# Editing a nanobody against an Acidianus AsnC family regulator

The starting design is a nanobody set against the β-strands of an AsnC family transcriptional regulator from Acidianus. Every structure and binding effect here is calculated, not measured.

Target sequence: MNLNESSGKPVSAIVLVNTDAGGEEEVYNRLREMKEVSQVFIVYGVYDVVAVVEASDMETLRNFISSSIRKIPKVRSTLTMIIMESKLQEKA

Starting nanobody: QVQLQESGGGLVQAGGSLRLSCAASGSTSGILLMGWYRQAPGKQREFVAISIPDLPFYAGSVKGRFTISRDNAKNTVYLQMNSLEPEDTAVYYCNVLVRGKSYWGQGTQVTVSA

This is the structural model for those sequences.
Amino acid sequence: MNLNESSGKPVSAIVLVNTDAGGEEEVYNRLREMKEVSQVFIVYGVYDVVAVVEASDMETLRNFISSSIRKIPKVRSTLTMIIMESKLQEKA
Amino acid sequence: QVQLQESGGGLVQAGGSLRLSCAASGSTSGILLMGWYRQAPGKQREFVAISIPDLPFYAGSVKGRFTISRDNAKNTVYLQMNSLEPEDTAVYYCNVLVRGKSYWGQGTQVTVSA
Repeated sequence: MNLNESSGKPVSAIVLVNTDAGGEEEVYNRLREMKEVSQVFIVYGVYDVVAVVEASDMETLRNFISSSIRKIPKVRSTLTMIIMESKLQEKA
Repeated sequence: QVQLQESGGGLVQAGGSLRLSCAASGSTSGILLMGWYRQAPGKQREFVAISIPDLPFYAGSVKGRFTISRDNAKNTVYLQMNSLEPEDTAVYYCNVLVRGKSYWGQGTQVTVSA
């Protein structure tokens, strides 16, 4: 039995993306085709695109962000906020 | 299994306000995103506002006029719509994301008359 098994701990992140001028639709279209991206939005404000990323564990999530999202043409910068499963269950 | 109940739609004159509500029930543990989309006749459904989990994001078309908020104790999301224009006329749909699965409400009609 592998003691490092983590299949029951899914993780999520919000990835805030700034794009080159006029690049937001291209980045949006690339992101929405990725299986790890559950939702993507073109937004008004400081950032241009917001992606919701879900993965089976933290290592998979981190690798996807660094290897796939940051390599998309016209992505200028990203900010990632990682959300652990326990934070999603917090209630007032 | 998440069920969504929207309310608050109706007919209002331009410049008016409405507040939409969407209550989530069922297996609501782990809701990541709650938000609103809209679809006018003959147009594609478009994003309006989302809360992830508590961070709000807006489409440019509703900048400064709409405010999204959540009551986590009631698993309810609200959309305060101010300075309504005829172009805001649409069916508004609630959307919830739980563990990668989206749930949609049946929609509530908002009609803004000139």

Numbering is sequential along each chain, with no antibody scheme. The binder's L33, F47 and I50 gather around target F41. In CDR2, I52, P53, L55 and F57 cover a hydrophobic patch that includes target I14, L16, V50, V52, M81 and I83, while Y58 makes a backbone hydrogen bond with target Y44.

Each round edits the template, the best design so far, and only an improvement replaces it. Edits come in pairs, so explanations are inferences.

## Round 1: L32I and N95Y

L32 in CDR1 rests against target S12, V52, I83 and L88, while N95 in CDR3 only grazes target Q39. The pair is predicted to boost binding and becomes the template. I32 makes lighter contact, but Y95 lies against Q39 and hydrogen-bonds to it. Tyrosine's longer reach may explain the gain, though binder Y37 and P53 also add contacts.

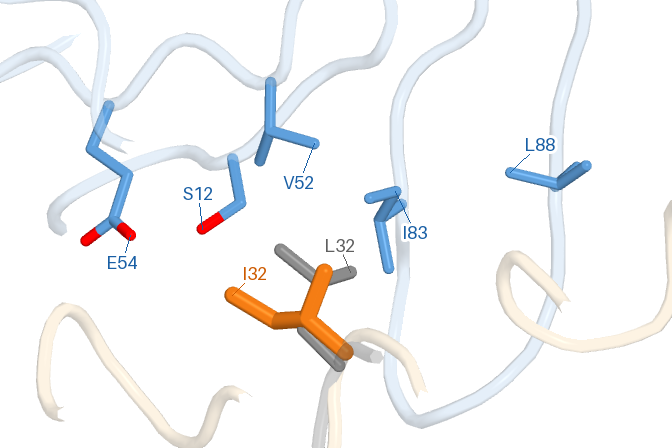
L32I near target S12, V52, E54, I83 and L88, with the old side chain gray, the new one orange and target residues blue. Dashes in these pictures mark polar contacts in a single prediction; the text follows the consensus of the predictions, so the two can differ.

## Round 2: L55V and Y58M

L55 touches target M81 and L88, and Y58 bonds to target Y44. These edits are expected to diminish binding. M58 keeps the backbone bond, but V55 loses steady contact, probably because valine is too short.

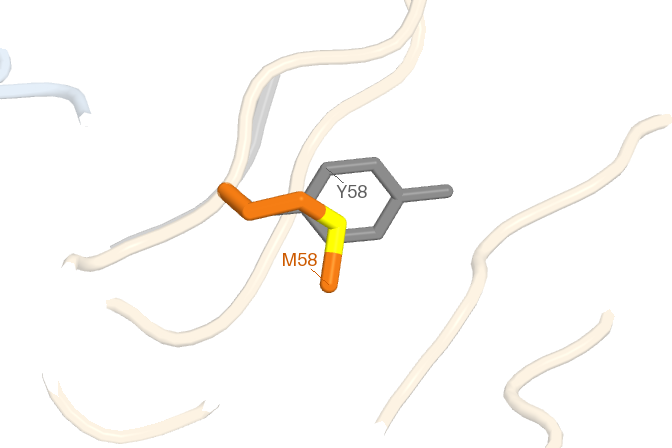
Y58M, with no target residue close enough to draw.

## Round 3: I50S and L97F

I50 leans on target F41, and L97 on target Q39 and V52. Predicted binding diminishes sharply. F97 reaches target V52 and E54, but S50 hardly meets F41, and small, polar serine is likely a poor cover for that ring.

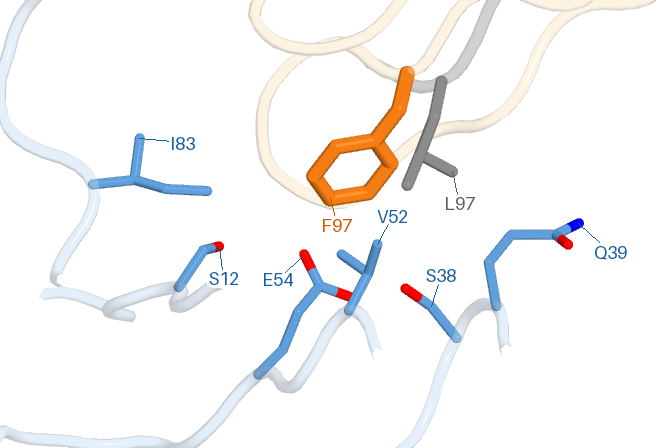
L97F among target S12, S38, Q39, V52, E54 and I83.

## Round 4: I32K and I50R

I32 brushes target S12, V52, E54 and I83, and I50 sits against target F41. The modelled result is greatly diminished binding. No reliable arrangement emerges, so contacts cannot explain it, though burying charges against a hydrophobic face is generally costly.

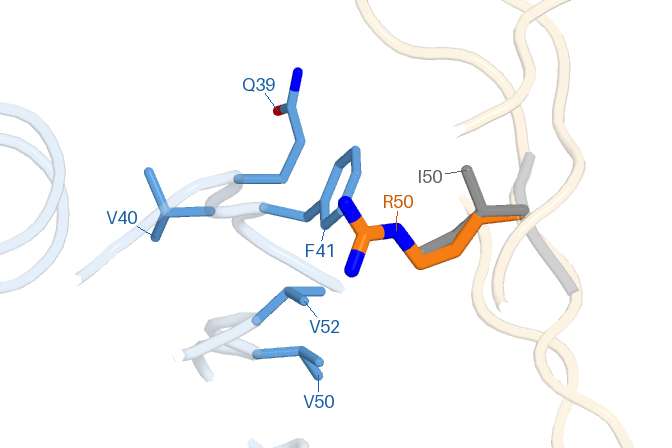
I50R laid onto the template's pose, near target Q39, F41, V50 and V52.

## Round 5: I50V and L97Y

Again I50 starts on target F41, and L97 on target Q39 and V52. The prediction is a boost in binding, and both edits join the template. V50 keeps the F41 contact, and binder I52 now meets target F41 and V52. Y97 lies along target S38, Q39 and E54 and hydrogen-bonds to E54, while binder G100 loses its backbone bond there. A ring with a polar tip seems to suit this polar edge.

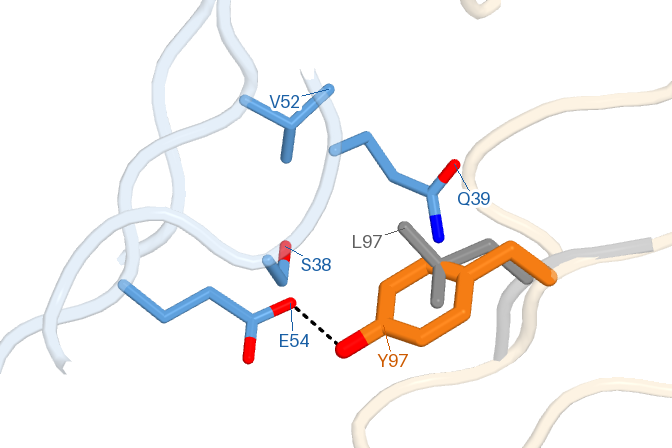
L97Y beside target S38, Q39, V52 and E54.

## Round 6: V50M and I52L

Binder V50 touches target F41, and I52 bridges target I14, F41 and V52. The combination is predicted to diminish binding severely. M50 still meets F41, but L52 trades F41 and V52 for target L88, and binder P53 leaves target I83. Shape appears to matter as well as hydrophobicity.

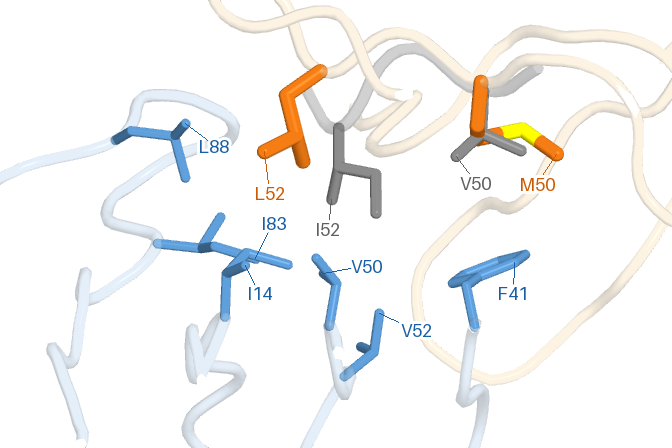
I52L and V50M among target I14, F41, V50, V52, I83 and L88.

## Round 7: L33F and G100R

L33 contacts target Q39 and F41, while G100 skims target E54. Computed binding diminishes. F33 adds target V52 and R100 forms a salt bridge with E54, yet binder Y95 and Y97 no longer lie snugly against Q39. The bulkier residues may crowd them.

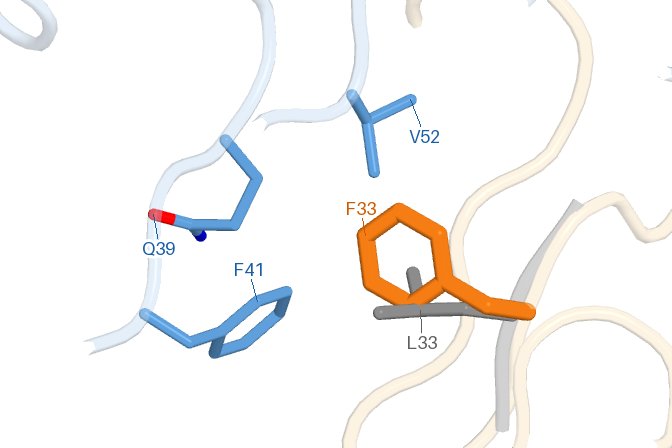
L33F beside target Q39, F41 and V52.

## Round 8: F57E and Y58N

F57 nestles among target L16, V43 and V50, next to Y58's backbone bond with target Y44. A steep drop in binding is predicted. The nanobody shifts, E57 meets target V46 instead, and N58 loses the bond. A carboxylate is probably ill suited to the ring's hydrophobic site.

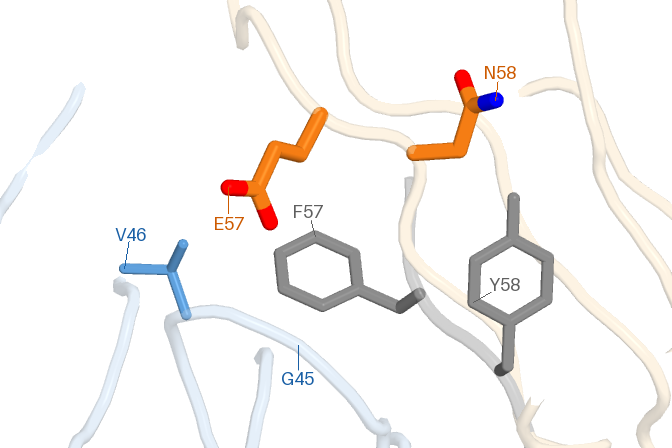
F57E and Y58N near target G45 and V46, with the old binder laid onto the new pose.

## Round 9: Y58D and Y97T

Y58 bonds to target Y44, and Y97 spans target S38, Q39 and E54. Together the edits greatly diminish predicted binding. The binder moves, D58 makes no lasting contact, and T97 offers only a hydrogen bond to Q39. Losing both anchors plausibly lets it slip.

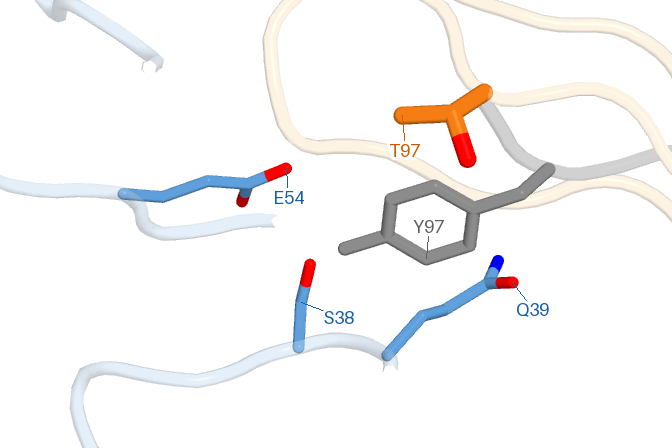
Y97T near target S38, Q39 and E54.

## Round 10: L33F and P53I

L33 lies against target Q39 and F41, and P53 against target I83. Binding is expected to diminish substantially. F33 contacts target V52 instead, I53 just brushes target I14, and binder I52 loses F41 and V52. Proline may have held CDR2 in shape, or the new ring may displace I52.

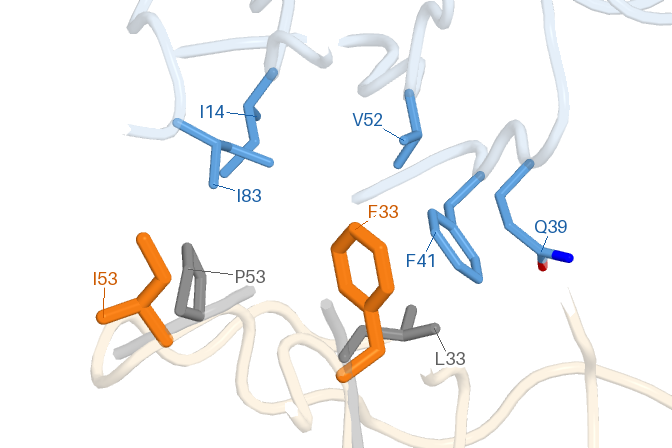
L33F and P53I among target I14, Q39, F41, V52 and I83.

## Round 11: F57R and Y95H

F57 covers target L16, V43 and V50, and Y95 bonds to target Q39. The calculation gives much diminished binding. With no trustworthy placement there are no contacts to read, but a charge at 57 is again suspect.

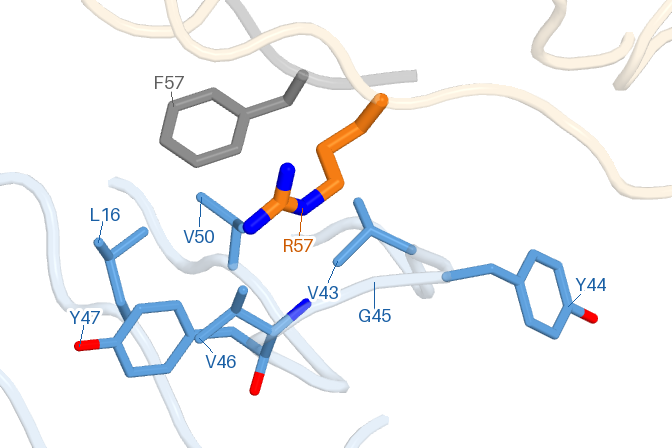
F57R near target L16, V43, Y44, Y47 and V50.

## Round 12: G30A and L33V

G30 has no persistent contact, and L33 touches target Q39 and F41. Predicted binding is essentially unchanged, so the template stays. A30 grazes target S86, and V33 lightly meets target Q39, F41 and V52. A smaller hydrophobic residue seems tolerable at 33.

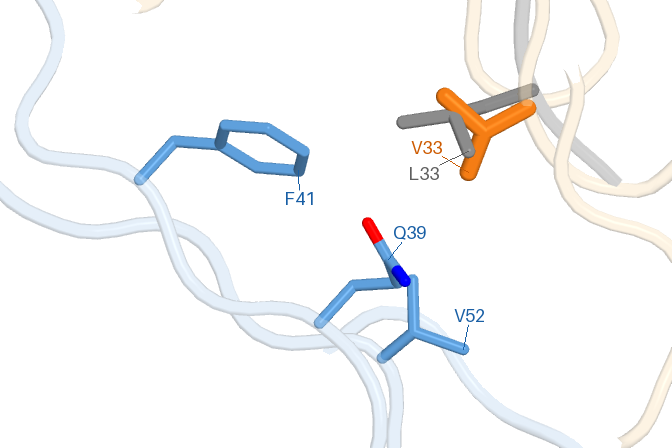
L33V beside target Q39, F41 and V52.

## Round 13: L33Y and Y95L

Both L33 and Y95 contact target Q39, and L33 also meets target F41. This pair is predicted to diminish binding. Y33 extends to target V52, but L95 has no stable partner and binder Y97 comes off Q39. Weaker coverage of Q39 is a likely cost.

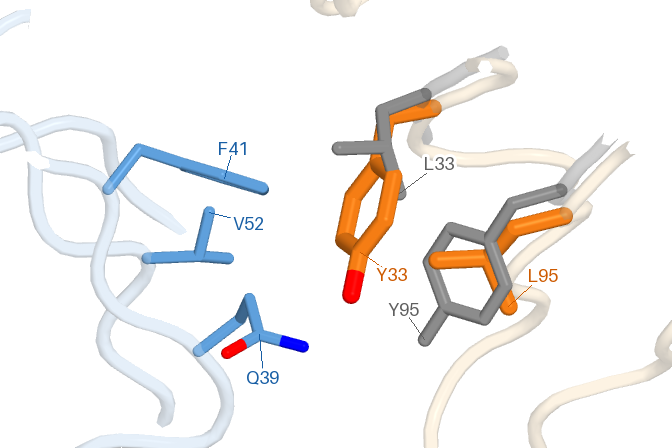
L33Y and Y95L near target Q39, F41 and V52.

## Round 14: I52S and Y97F

I52 sits among target I14, F41 and V52, and Y97 bonds to target E54. The modelled effect is to diminish binding. S52 retains only a glancing contact with I14. F97 lies against target S38, Q39 and V52 but has no hydroxyl for E54. Either loss could be responsible.

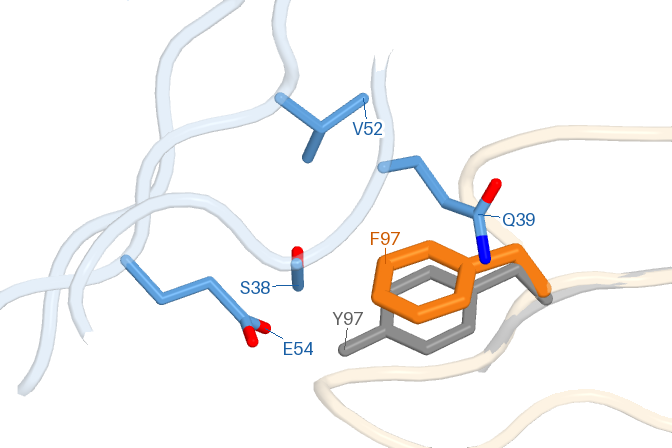
Y97F beside target S38, Q39, V52 and E54.

## Round 15: G30Y and I52V

G30 has no regular partner, whereas I52 reaches target I14, F41 and V52. Here predicted binding diminishes. Y30 finds target E85 and L88, but valine at 52 keeps only I14. The peripheral gain apparently cannot offset the central loss.

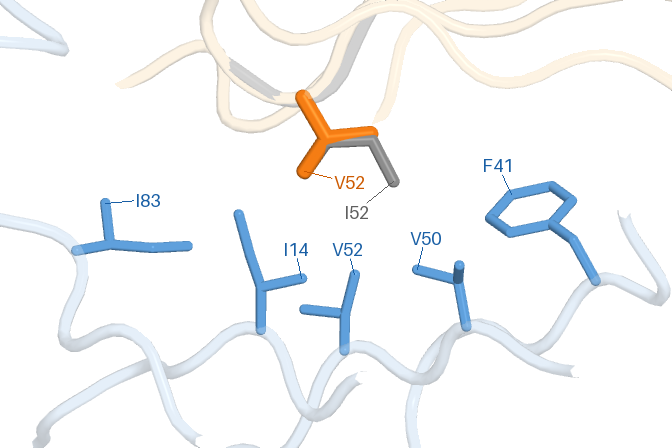
I52V among target I14, F41, V50, V52 and I83.

## Round 16: Y95H and Y97H

Y95 hydrogen-bonds to target Q39, and Y97 to target E54. Binding is expected to stay about level, and the tyrosines remain in the template. H95 scarcely reaches Q39, but H97 bonds to target S38, Q39 and E54, and binder R99 bonds to the target backbone at V11 and A55, perhaps compensating. Tolerance of H95 here points toward F57R as the problem in round 11.

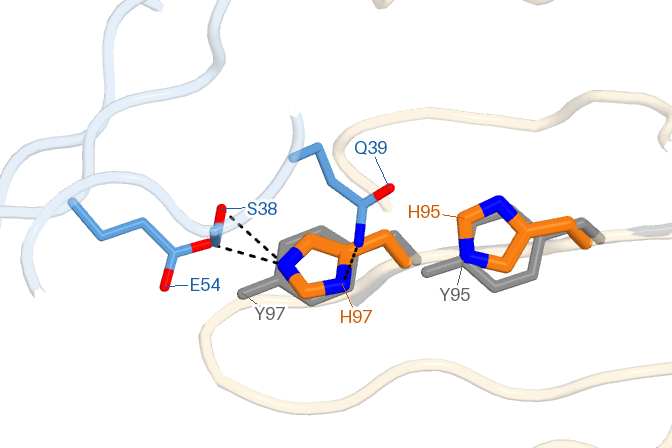
Y97H and Y95H beside target S38, Q39 and E54.

## Round 17: L33Q and I52V

L33 and I52 share target F41, with L33 also on target Q39 and I52 on target I14 and V52. The edits are predicted to diminish binding drastically. The nanobody shifts, Q33 only skims F41 and V52, and valine again keeps just I14. The larger loss than in round 15 suggests that glutamine fits poorly, though that variant also carried G30Y.

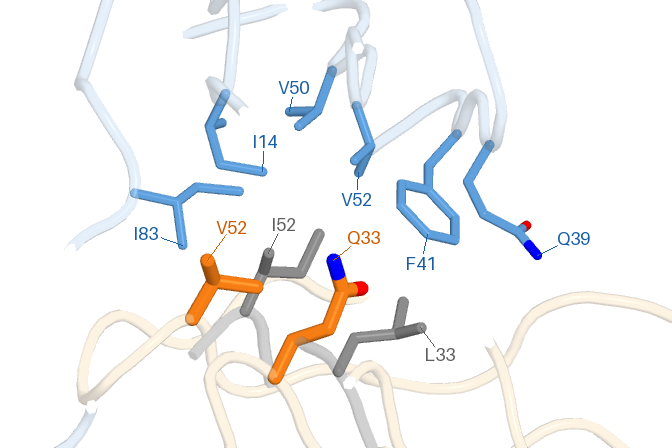
I52V and L33Q among target I14, Q39, F41, V50, V52 and I83.

## Round 18: L33T and I52W

The same two residues flank target F41, with I52 tucked against target I14 and V52. Computed binding diminishes heavily. The complex has no dependable geometry to interpret, though tryptophan may simply be too large.

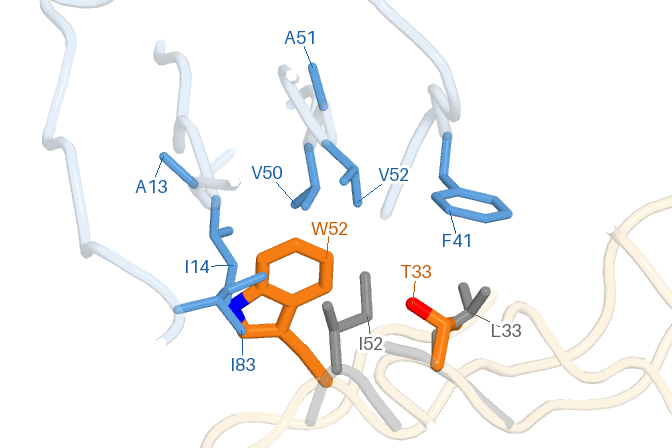
I52W and L33T laid onto the template's pose, near target I14, F41, V50, V52 and I83.

## Round 19: S29D and V50F

S29 makes no consistent contact, and binder V50 touches target F41. Diminished binding is the prediction. D29 remains unengaged and F50 still meets F41, but binder I52 loses target V52, perhaps nudged aside by the ring.

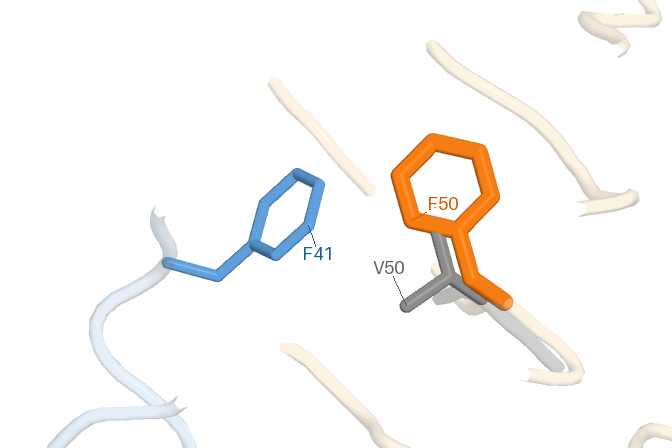
V50F beside target F41.

## The final design

The best design comes from round 5 and carries L32I, I50V, N95Y and L97Y. It is predicted to bind better than the start, with a confidently modelled interface.

Final nanobody: QVQLQESGGGLVQAGGSLRLSCAASGSTSGIILMGWYRQAPGKQREFVAVSIPDLPFYAGSVKGRFTISRDNAKNTVYLQMNSLEPEDTAVYYCYVYVRGKSYWGQGTQVTVSA

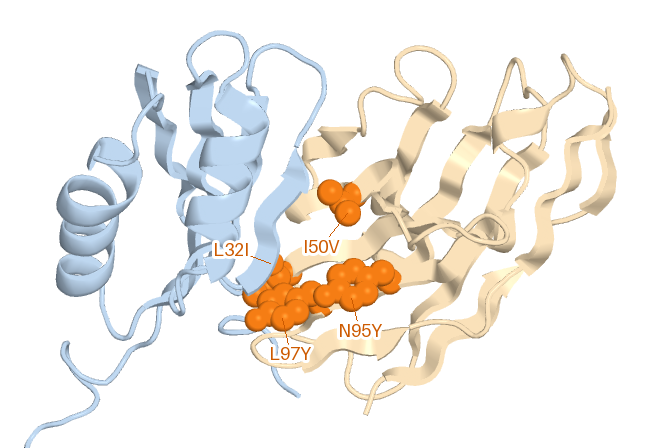
The final complex, with the target pale blue, the binder pale orange and the changed side chains as orange spheres.

## What this target wants

The predictions favor a close-fitting hydrophobic center. Around target F41, I14 and V52, that means binder F47, leucine or valine at 33, a compact branched residue such as valine at 50, and isoleucine at 52. They also favor keeping P53 on target I83, L55 on target M81, F57 among target L16, V43 and V50, and the backbone bond from 58 to target Y44.

At the polar edge formed by target S38, Q39 and E54, they favor rings that can hydrogen-bond at binder 95 and 97: tyrosines, with a histidine pair about as good.

They disfavor charges at 50 or 57, aromatic or polar residues at 33, extra bulk at 50 and every replacement tried at 52, although each was tested alongside another edit. Added peripheral contacts, even a salt bridge, do not make up for disturbing the central fit or the rings on Q39.